Client: The target is a K Homology domain-containing protein from the DPANN group.

Target sequence: METMFFEKTAELRRQKEELEKELNVKIKILGRKVTFEGSAIEEYEAAIVLDAMSFGFSAKSALELRKEYMAFKKIHIRDFTRRKNLNDVRSRIIGKEGKTKRTLEEISNCEIIITESEVGIIGEAESMDSAIQAIISIVRGTKQSNAYRYLERINRTKKKIL

Starting minibinder: SQKMRILRAVKAILSLVGAIKAAGGKVTPAQAKKLIRLLSKLIQNLSAEQADFIRQLIELIRRFEASGGKITKDDLDEVEDVVQDIKEYVEAN

Predicted starting complex, target first:
Amino acid sequence: METMFFEKTAELRRQKEELEKELNVKIKILGRKVTFEGSAIEEYEAAIVLDAMSFGFSAKSALELRKEYMAFKKIHIRDFTRRKNLNDVRSRIIGKEGKTKRTLEEISNCEIIITESEVGIIGEAESMDSAIQAIISIVRGTKQSNAYRYLERINRTKKKIL
Amino acid sequence: SQKMRILRAVKAILSLVGAIKAAGGKVTPAQAKKLIRLLSKLIQNLSAEQADFIRQLIELIRRFEASGGKITKDDLDEVEDVVQDIKEYVEAN
């Protein structure tokens, strides 16, 4: 039996029956405490999906993590900046009307969620390191256009090799 | 936590290897694919140095999966040993 804390449980409650079926676990939700029970393998695989959901990803997005080549990674914004006010840093990653975040998602083919203190990314493991580096460069003060050019260069290299 | 993610992975991998050994030690293609997937998810939580050991195990299993080769008891023991070493490191730190 495994336990996990969810800041928000609405999506989990809505998708509970599907998640139990897809992951072969029994899920119990008591306030913000989530328990799930199955075999060791089922609990491990479910924990990967549920961890991404606890960060804020939808069940649909998190269930993609069942694929070997998919990854979920988090970074702590504080680790890459000395600025006290993280709101300014977060604003650089999101951009005006969310344009920077959407552009990063489109170019990297990853899904990005930005919390108060962290950035979470779901995408192909192959694309993950470059997506993370682009985000870190923006946190450090690089212009968003430079991050886009970096990612576009990486995408061209991948196509050339394939 | 990262520690808990690693310990869950170790528990799952040791459970699969134990089941294979209990069934006579012959690894099916489906079991090999599952073992690769579990090891691949474990890597995502490891340092580059720790991940090198796991990548070597994955490469071994992929060669057997691709060629129809035989995974030996010694190969399964190596998987257990590497995964157990990671567990002990994580529990100590």
């Amino acid at each position: 039996m495994e336990t996990m804390f969810f800041e928000k449980t609405a999506e989990l409650r809505r998708q509970k029956e599907e998640l139990e079926k897809e992951l072969n676990v029994k899920i119990k939700i008591l306030g913000r405490k989530v328990t799930f029970e199955g075999s060791a393998i089922e609990e491990y695989e479910a924990a990967i999906v549920l961890d991404a959901m606890s960060f804020g990803f939808s069940a649909k997005s998190a269930l993609e993590l069942r694929k070997e080549y998919m990854a979920f990674k988090k970074i702590h914004i504080r680790d890459f900046t000395r600025r006290k006010n993280l709101n300014d840093v977060r604003s650089r990653i999101i951009g005006k009307e969310g344009k920077t975040k959407r552009t990063l998602e489109e170019i990297s083919n990853c899904e990005i969620i930005i919390t108060e203190s962290e950035v979470g990314i779901i995408g192909e493991a192959e694309s993950m390191d470059s997506a993370i580096q682009a985000i870190i460069s923006i946190v450090r003060g690089t212009k968003q256009s430079n991050a886009y050019r970096y990612l576009e260069r990486i995408n061209r290299t991948k196509k050339k090799i394939l | 936590s990262q520690k808990m993610r690693i310990l869950r992975a170790v528990k799952a991998i040791l459970s699969l290897v134990g089941a294979i050994k209990a069934a006579g030690g012959k690894v099916t293609p489906a079991q090999a694919k599952k073992l690769i997937r579990l090891l691949s998810k474990l890597i995502q939580n490891l340092s580059a140095e720790q991940a090198d050991f796991i990548r070597q195990l994955i490469e071994l299993i992929r060669r057997f999966e691709a060629s129809g080769g035989k995974i030996t008891k010694d190969d399964l023991d190596e998987v257990e040993d590497v995964v157990q070493d990671i567990k002990e490191y994580v529990e100590a730190n």

Consultant: All structures and binding effects here are model predictions, so experiments might show something different.

Client: Does I36→T, in the binder's second helix, impair binding?

Consultant: Yes, predicted binding is severely impaired. I36 only grazes target E68, yet with threonine no reliable bound arrangement emerges. That faint contact doesn't explain the loss; perhaps isoleucine supports the binder's own fold. The starting design remains the parent.

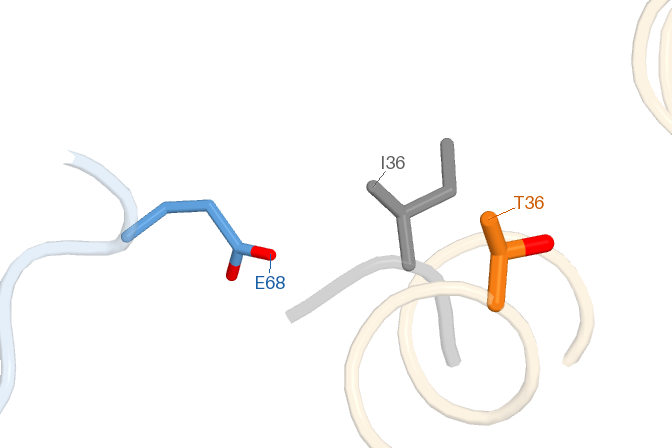
Binder I36→T near target E68, with the old side chain gray, the new one orange and the target blue. Dashes in these pictures mark polar contacts in a single prediction; the text follows the consensus of the predictions, so the two can differ.

Client: Consider E65→K, in the binder's third helix. Does it raise, lower or preserve binding?

Consultant: It raises predicted binding, and this variant becomes the parent. E65 has no stable target contact, whereas lysine forms a salt bridge with target E68. Two other bridges disappear, binder R5 to target D51 and binder R62 to E68. Swapping a negative charge for a positive one near E68 plausibly outweighs them.

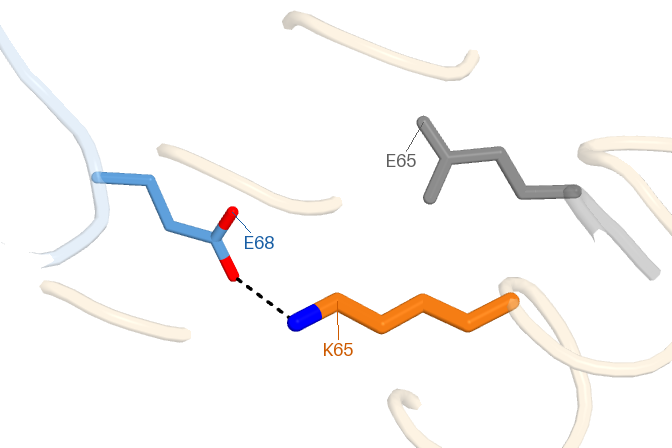
Binder E65→K beside target E68, with the earlier binder overlaid on the variant's pose.

Client: Is S40→V, in the binder's second helix, expected to keep, gain or lose binding?

Consultant: It is likely to lose binding, so serine stays. S40 rests against target E68 and hydrogen-bonds to it, while valine keeps only the packing. Binder L38 also loses contact with target E45, and a new hydrogen bond from binder N45 to target Y44 apparently cannot compensate.

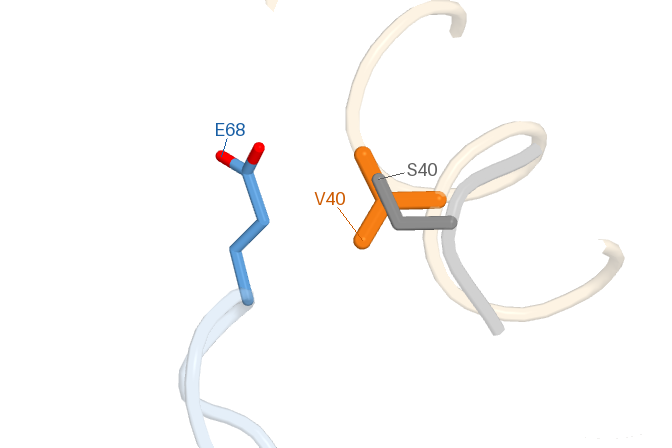
Binder S40→V beside target E68.

Client: K34→G in the binder's second helix: good idea or bad idea?

Consultant: Bad idea; predicted binding drops sharply, and the parent stands. K34 lies against target I41, and the glycine variant finds no dependable placement. Removing the side chain takes away that packing, and glycine may also loosen the helix.

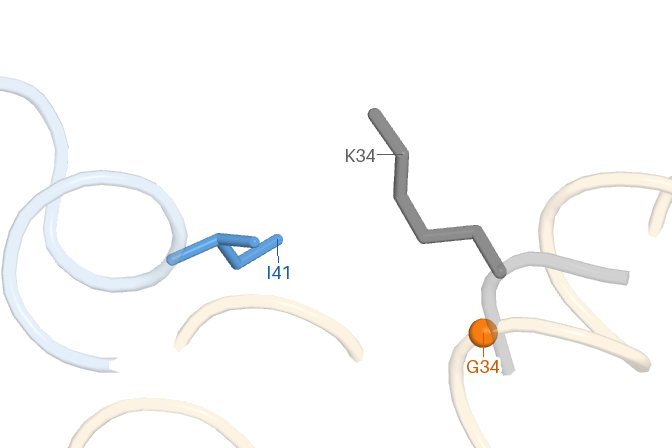
Binder K34→G beside target I41.

Client: Does A9→L, in the binder's first helix, impair binding?

Consultant: Yes, modelled binding is greatly impaired, so the replacement is dropped. A9 sits against target Y44, and with leucine the complex becomes uncertain. The likely reason is too little room beside the tyrosine ring.

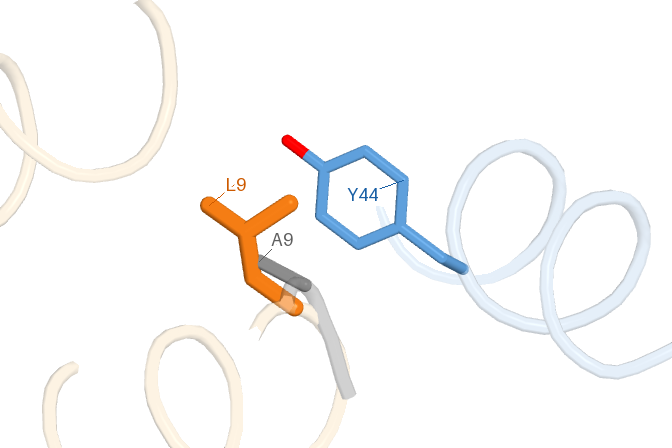
Binder A9→L beside target Y44.

Client: Consider binder S40→F. Does it raise, lower or preserve binding?

Consultant: It lowers predicted binding steeply, leaving no convincing bound pose, and the parent is unchanged. Like valine, phenylalanine lacks the hydroxyl for bonding to target E68, and its bulk may add crowding.

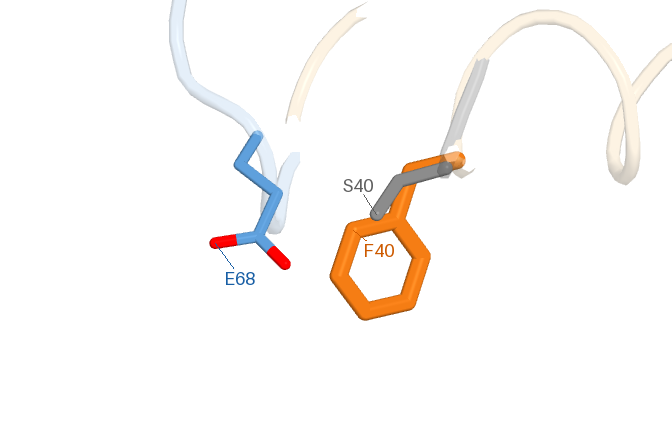
Binder S40→F near target E68, with the variant overlaid on the parent's pose.

Client: Should I expect K41→R, in the binder's second helix, to keep, gain or lose binding?

Consultant: Expect a large loss, so lysine stays. K41 lies along target Y44 and I48 and hydrogen-bonds to the backbone of target L65, K67 and M70. Arginine keeps the packing but, of those bonds, only the one to L65. Binder S40 also lets go of target E68, and binder L38 of target E45, although binder K11 gains salt bridges to target E2 and E43. Arginine's broad, flat tip probably fits poorly where lysine's compact amine reaches several backbone oxygens.

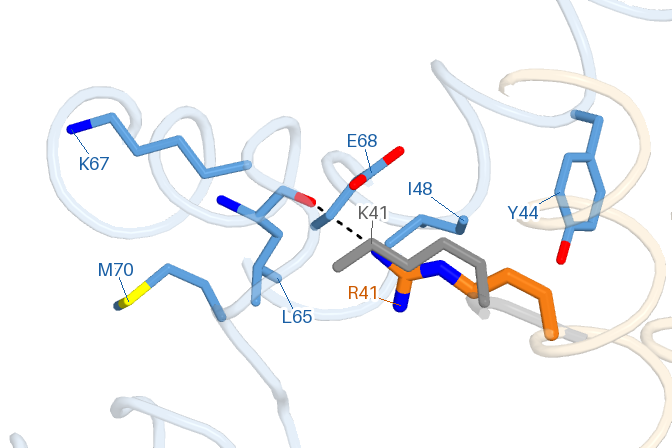
Binder K41→R among target Y44, I48, L65, K67, E68 and M70.

Client: Binder K65→L: good or bad for binding?

Consultant: Bad; computed binding drops, and the parent keeps K65. Leucine gives up the salt bridge to target E68 and finds no lasting contact. The bridges from binder R5 and R62 return, and binder L38 gains a backbone hydrogen bond to target Y44. Since a neutral residue falls short, lysine's positive charge seems to matter beyond simply removing the original glutamate.

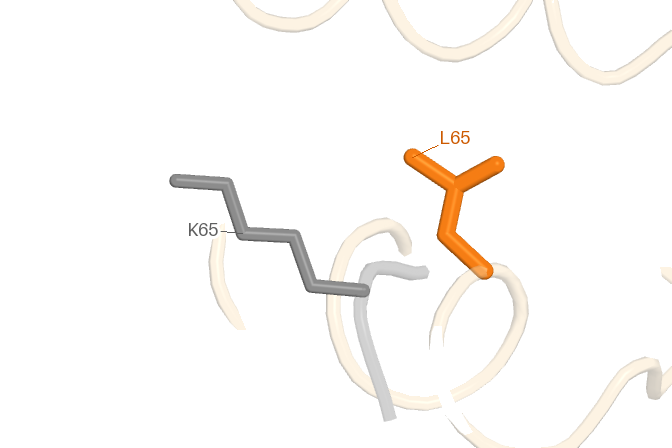
Binder K65→L, with the parent overlaid on the variant's pose and no target residue near enough to draw.

Client: Does R5→M, in the binder's first helix, impair binding?

Consultant: No, it improves predicted binding, and this step sets the new parent. R5, no longer bridged to target D51, sits near the like charge of target K74. Methionine instead nestles against target A47 and I48, though binder L38 loses its contact with target E45. Relief of repulsion and nonpolar packing may both contribute.

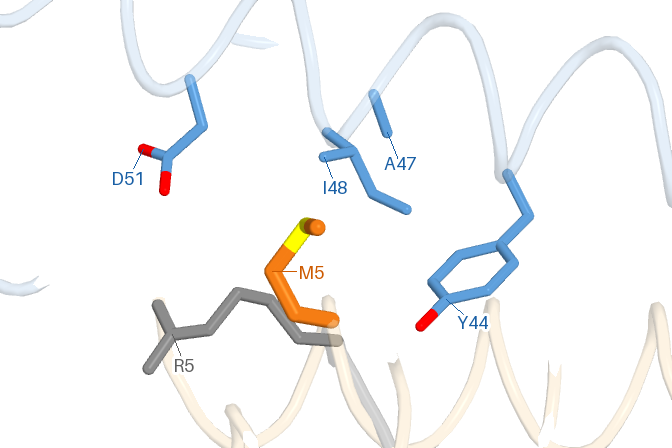
Binder R5→M among target Y44, A47, I48 and D51.

Client: Consider binder K41→M. Does it raise, lower or preserve binding?

Consultant: It lowers modelled binding and is not kept. Methionine still packs against target Y44 and I48, but cannot make lysine's bonds to the target backbone. Backbone hydrogen bonds between binder L42 and target Y44, and between binder Q44 and target K73, also vanish. Together with the arginine step, this suggests that neither packing nor charge is enough without lysine's particular tip.

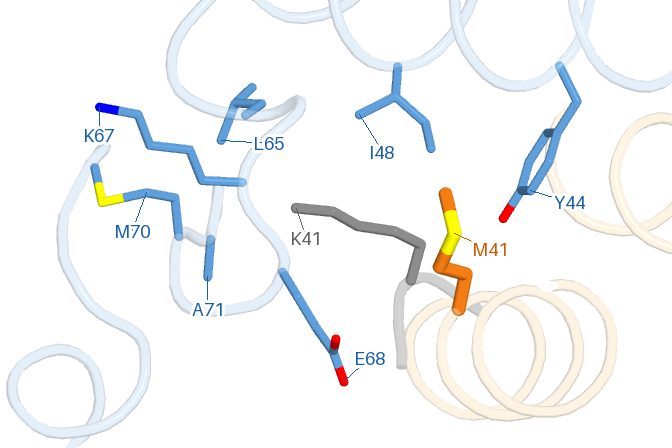
Binder K41→M among target Y44, I48, L65, K67, E68, M70 and A71.

Client: Is the binder's A9→F variant expected to keep, gain or lose binding?

Consultant: It is likely to lose a great deal, so the parent stands. Alanine's contact with target Y44 gives way to a complex with no trustworthy arrangement. As with leucine, the side chain is probably too large.

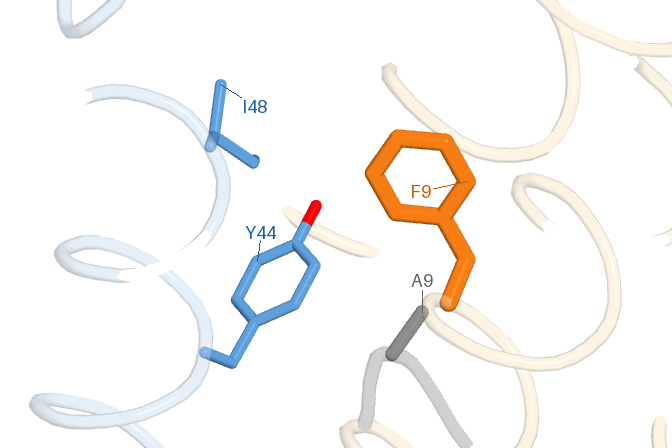
Binder A9→F near target Y44 and I48.

Client: A12→I in the binder's first helix: good idea or bad idea?

Consultant: Bad idea; predicted binding falls heavily, and alanine stays. A12 tucks against target I41 and Y44, while the isoleucine variant has no reliable docking position. A branched side chain may hold the helices apart.

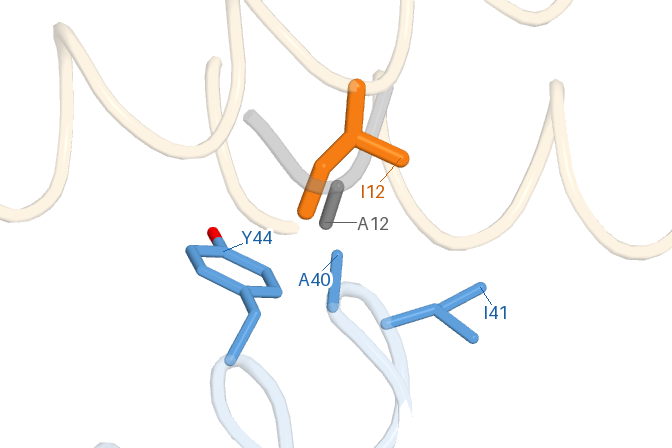
Binder A12→I near target A40, I41 and Y44.

Client: Does binder A9→G impair binding?

Consultant: No, it improves computed binding, and the variant becomes the parent. Glycine only brushes target Y44, where alanine packs against it, but contacts appear elsewhere: binder M5 meets target D51, binder L38 meets target I41, and binder K41 gains a backbone hydrogen bond to Y44. Removing the methyl may let the surfaces settle closer, which fits the leucine and phenylalanine results.

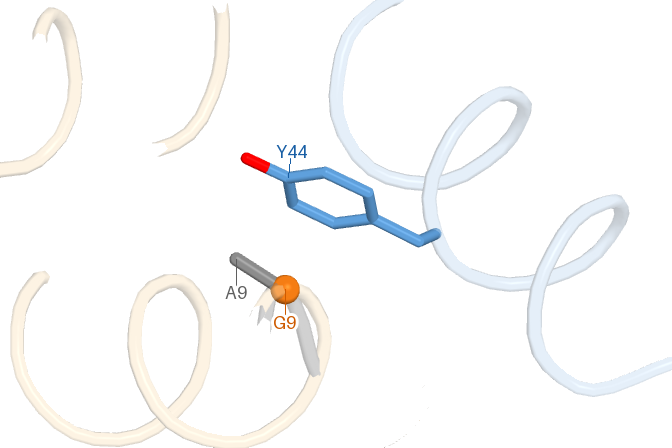
Binder A9→G beside target Y44.

Client: Consider M4→H, in the binder's first helix. Does it raise, lower or preserve binding?

Consultant: It roughly preserves predicted binding, and the parent is retained. Binder M4 hardly reaches target E2, and histidine makes no persistent contact, so little seems to be at stake.

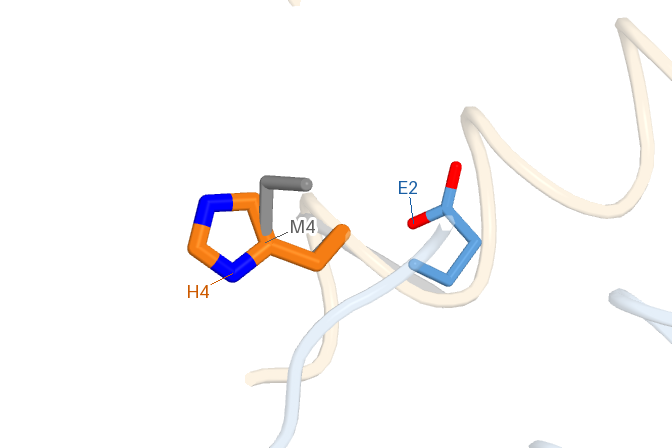
Binder M4→H near target E2.

Client: Would A19→Q, also in the binder's first helix, keep, gain or lose binding?

Consultant: It is likely to keep about the same binding, and is not carried forward. A19 has no regular target contact, and glutamine merely skims target I41, which suggests a peripheral position.

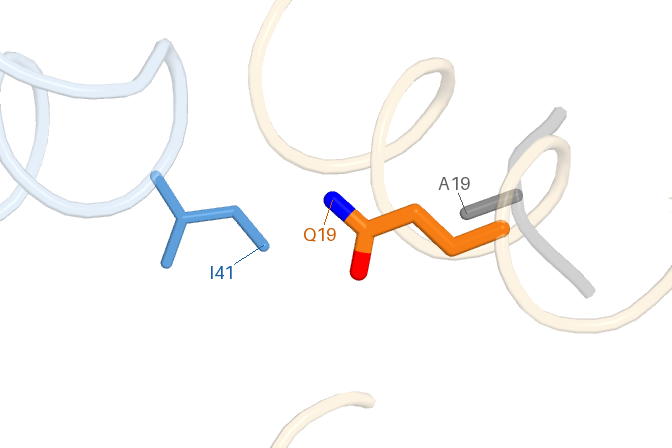
Binder A19→Q near target I41.

Client: Which design ranks best overall?

Consultant: The one combining R5→M, A9→G and E65→K. Its predicted binding is far better than the starting design's, and its interface is modelled with confidence.

Its sequence: SQKMMILRGVKAILSLVGAIKAAGGKVTPAQAKKLIRLLSKLIQNLSAEQADFIRQLIELIRRFKASGGKITKDDLDEVEDVVQDIKEYVEAN

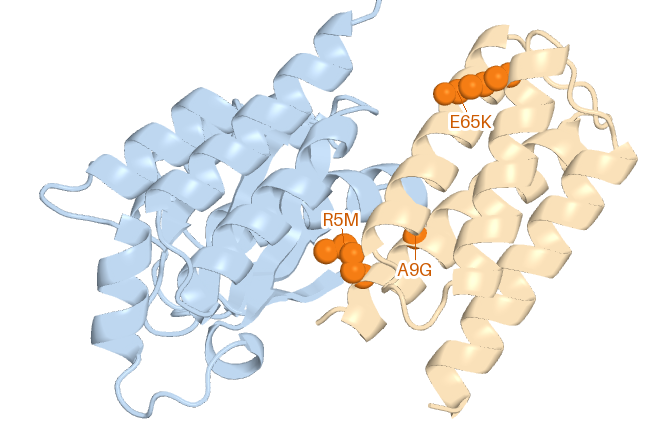
The whole complex, with the target pale blue, the binder pale orange and the replacements R5→M, A9→G and E65→K as orange spheres.

Client: What does this target want from a binder?

Consultant: The predictions favor two helices fitted closely around target I41, Y44, A47 and I48. On the binder's first helix, that means nonpolar methionine at 5 and very small residues facing Y44: glycine at 9 and alanine at 12. On the second, they favor keeping K34 against target I41, isoleucine at 36, and lysine at 41 to bond with the backbone of target L65, K67 and M70.

Target E68 is best served by a small hydrogen-bonding serine at binder position 40 and a positive charge at 65. The modelled interface also includes binder L38 in the central packing, and salt bridges from binder R8 and R37 to target E2 and E45 respectively, though no step tests these.

The predictions argue against bulk at binder positions 9, 12 and 40, glycine at 34, threonine at 36, and an acidic or nonpolar residue at 65. They also disfavor replacing K41, even with a residue as similar as arginine.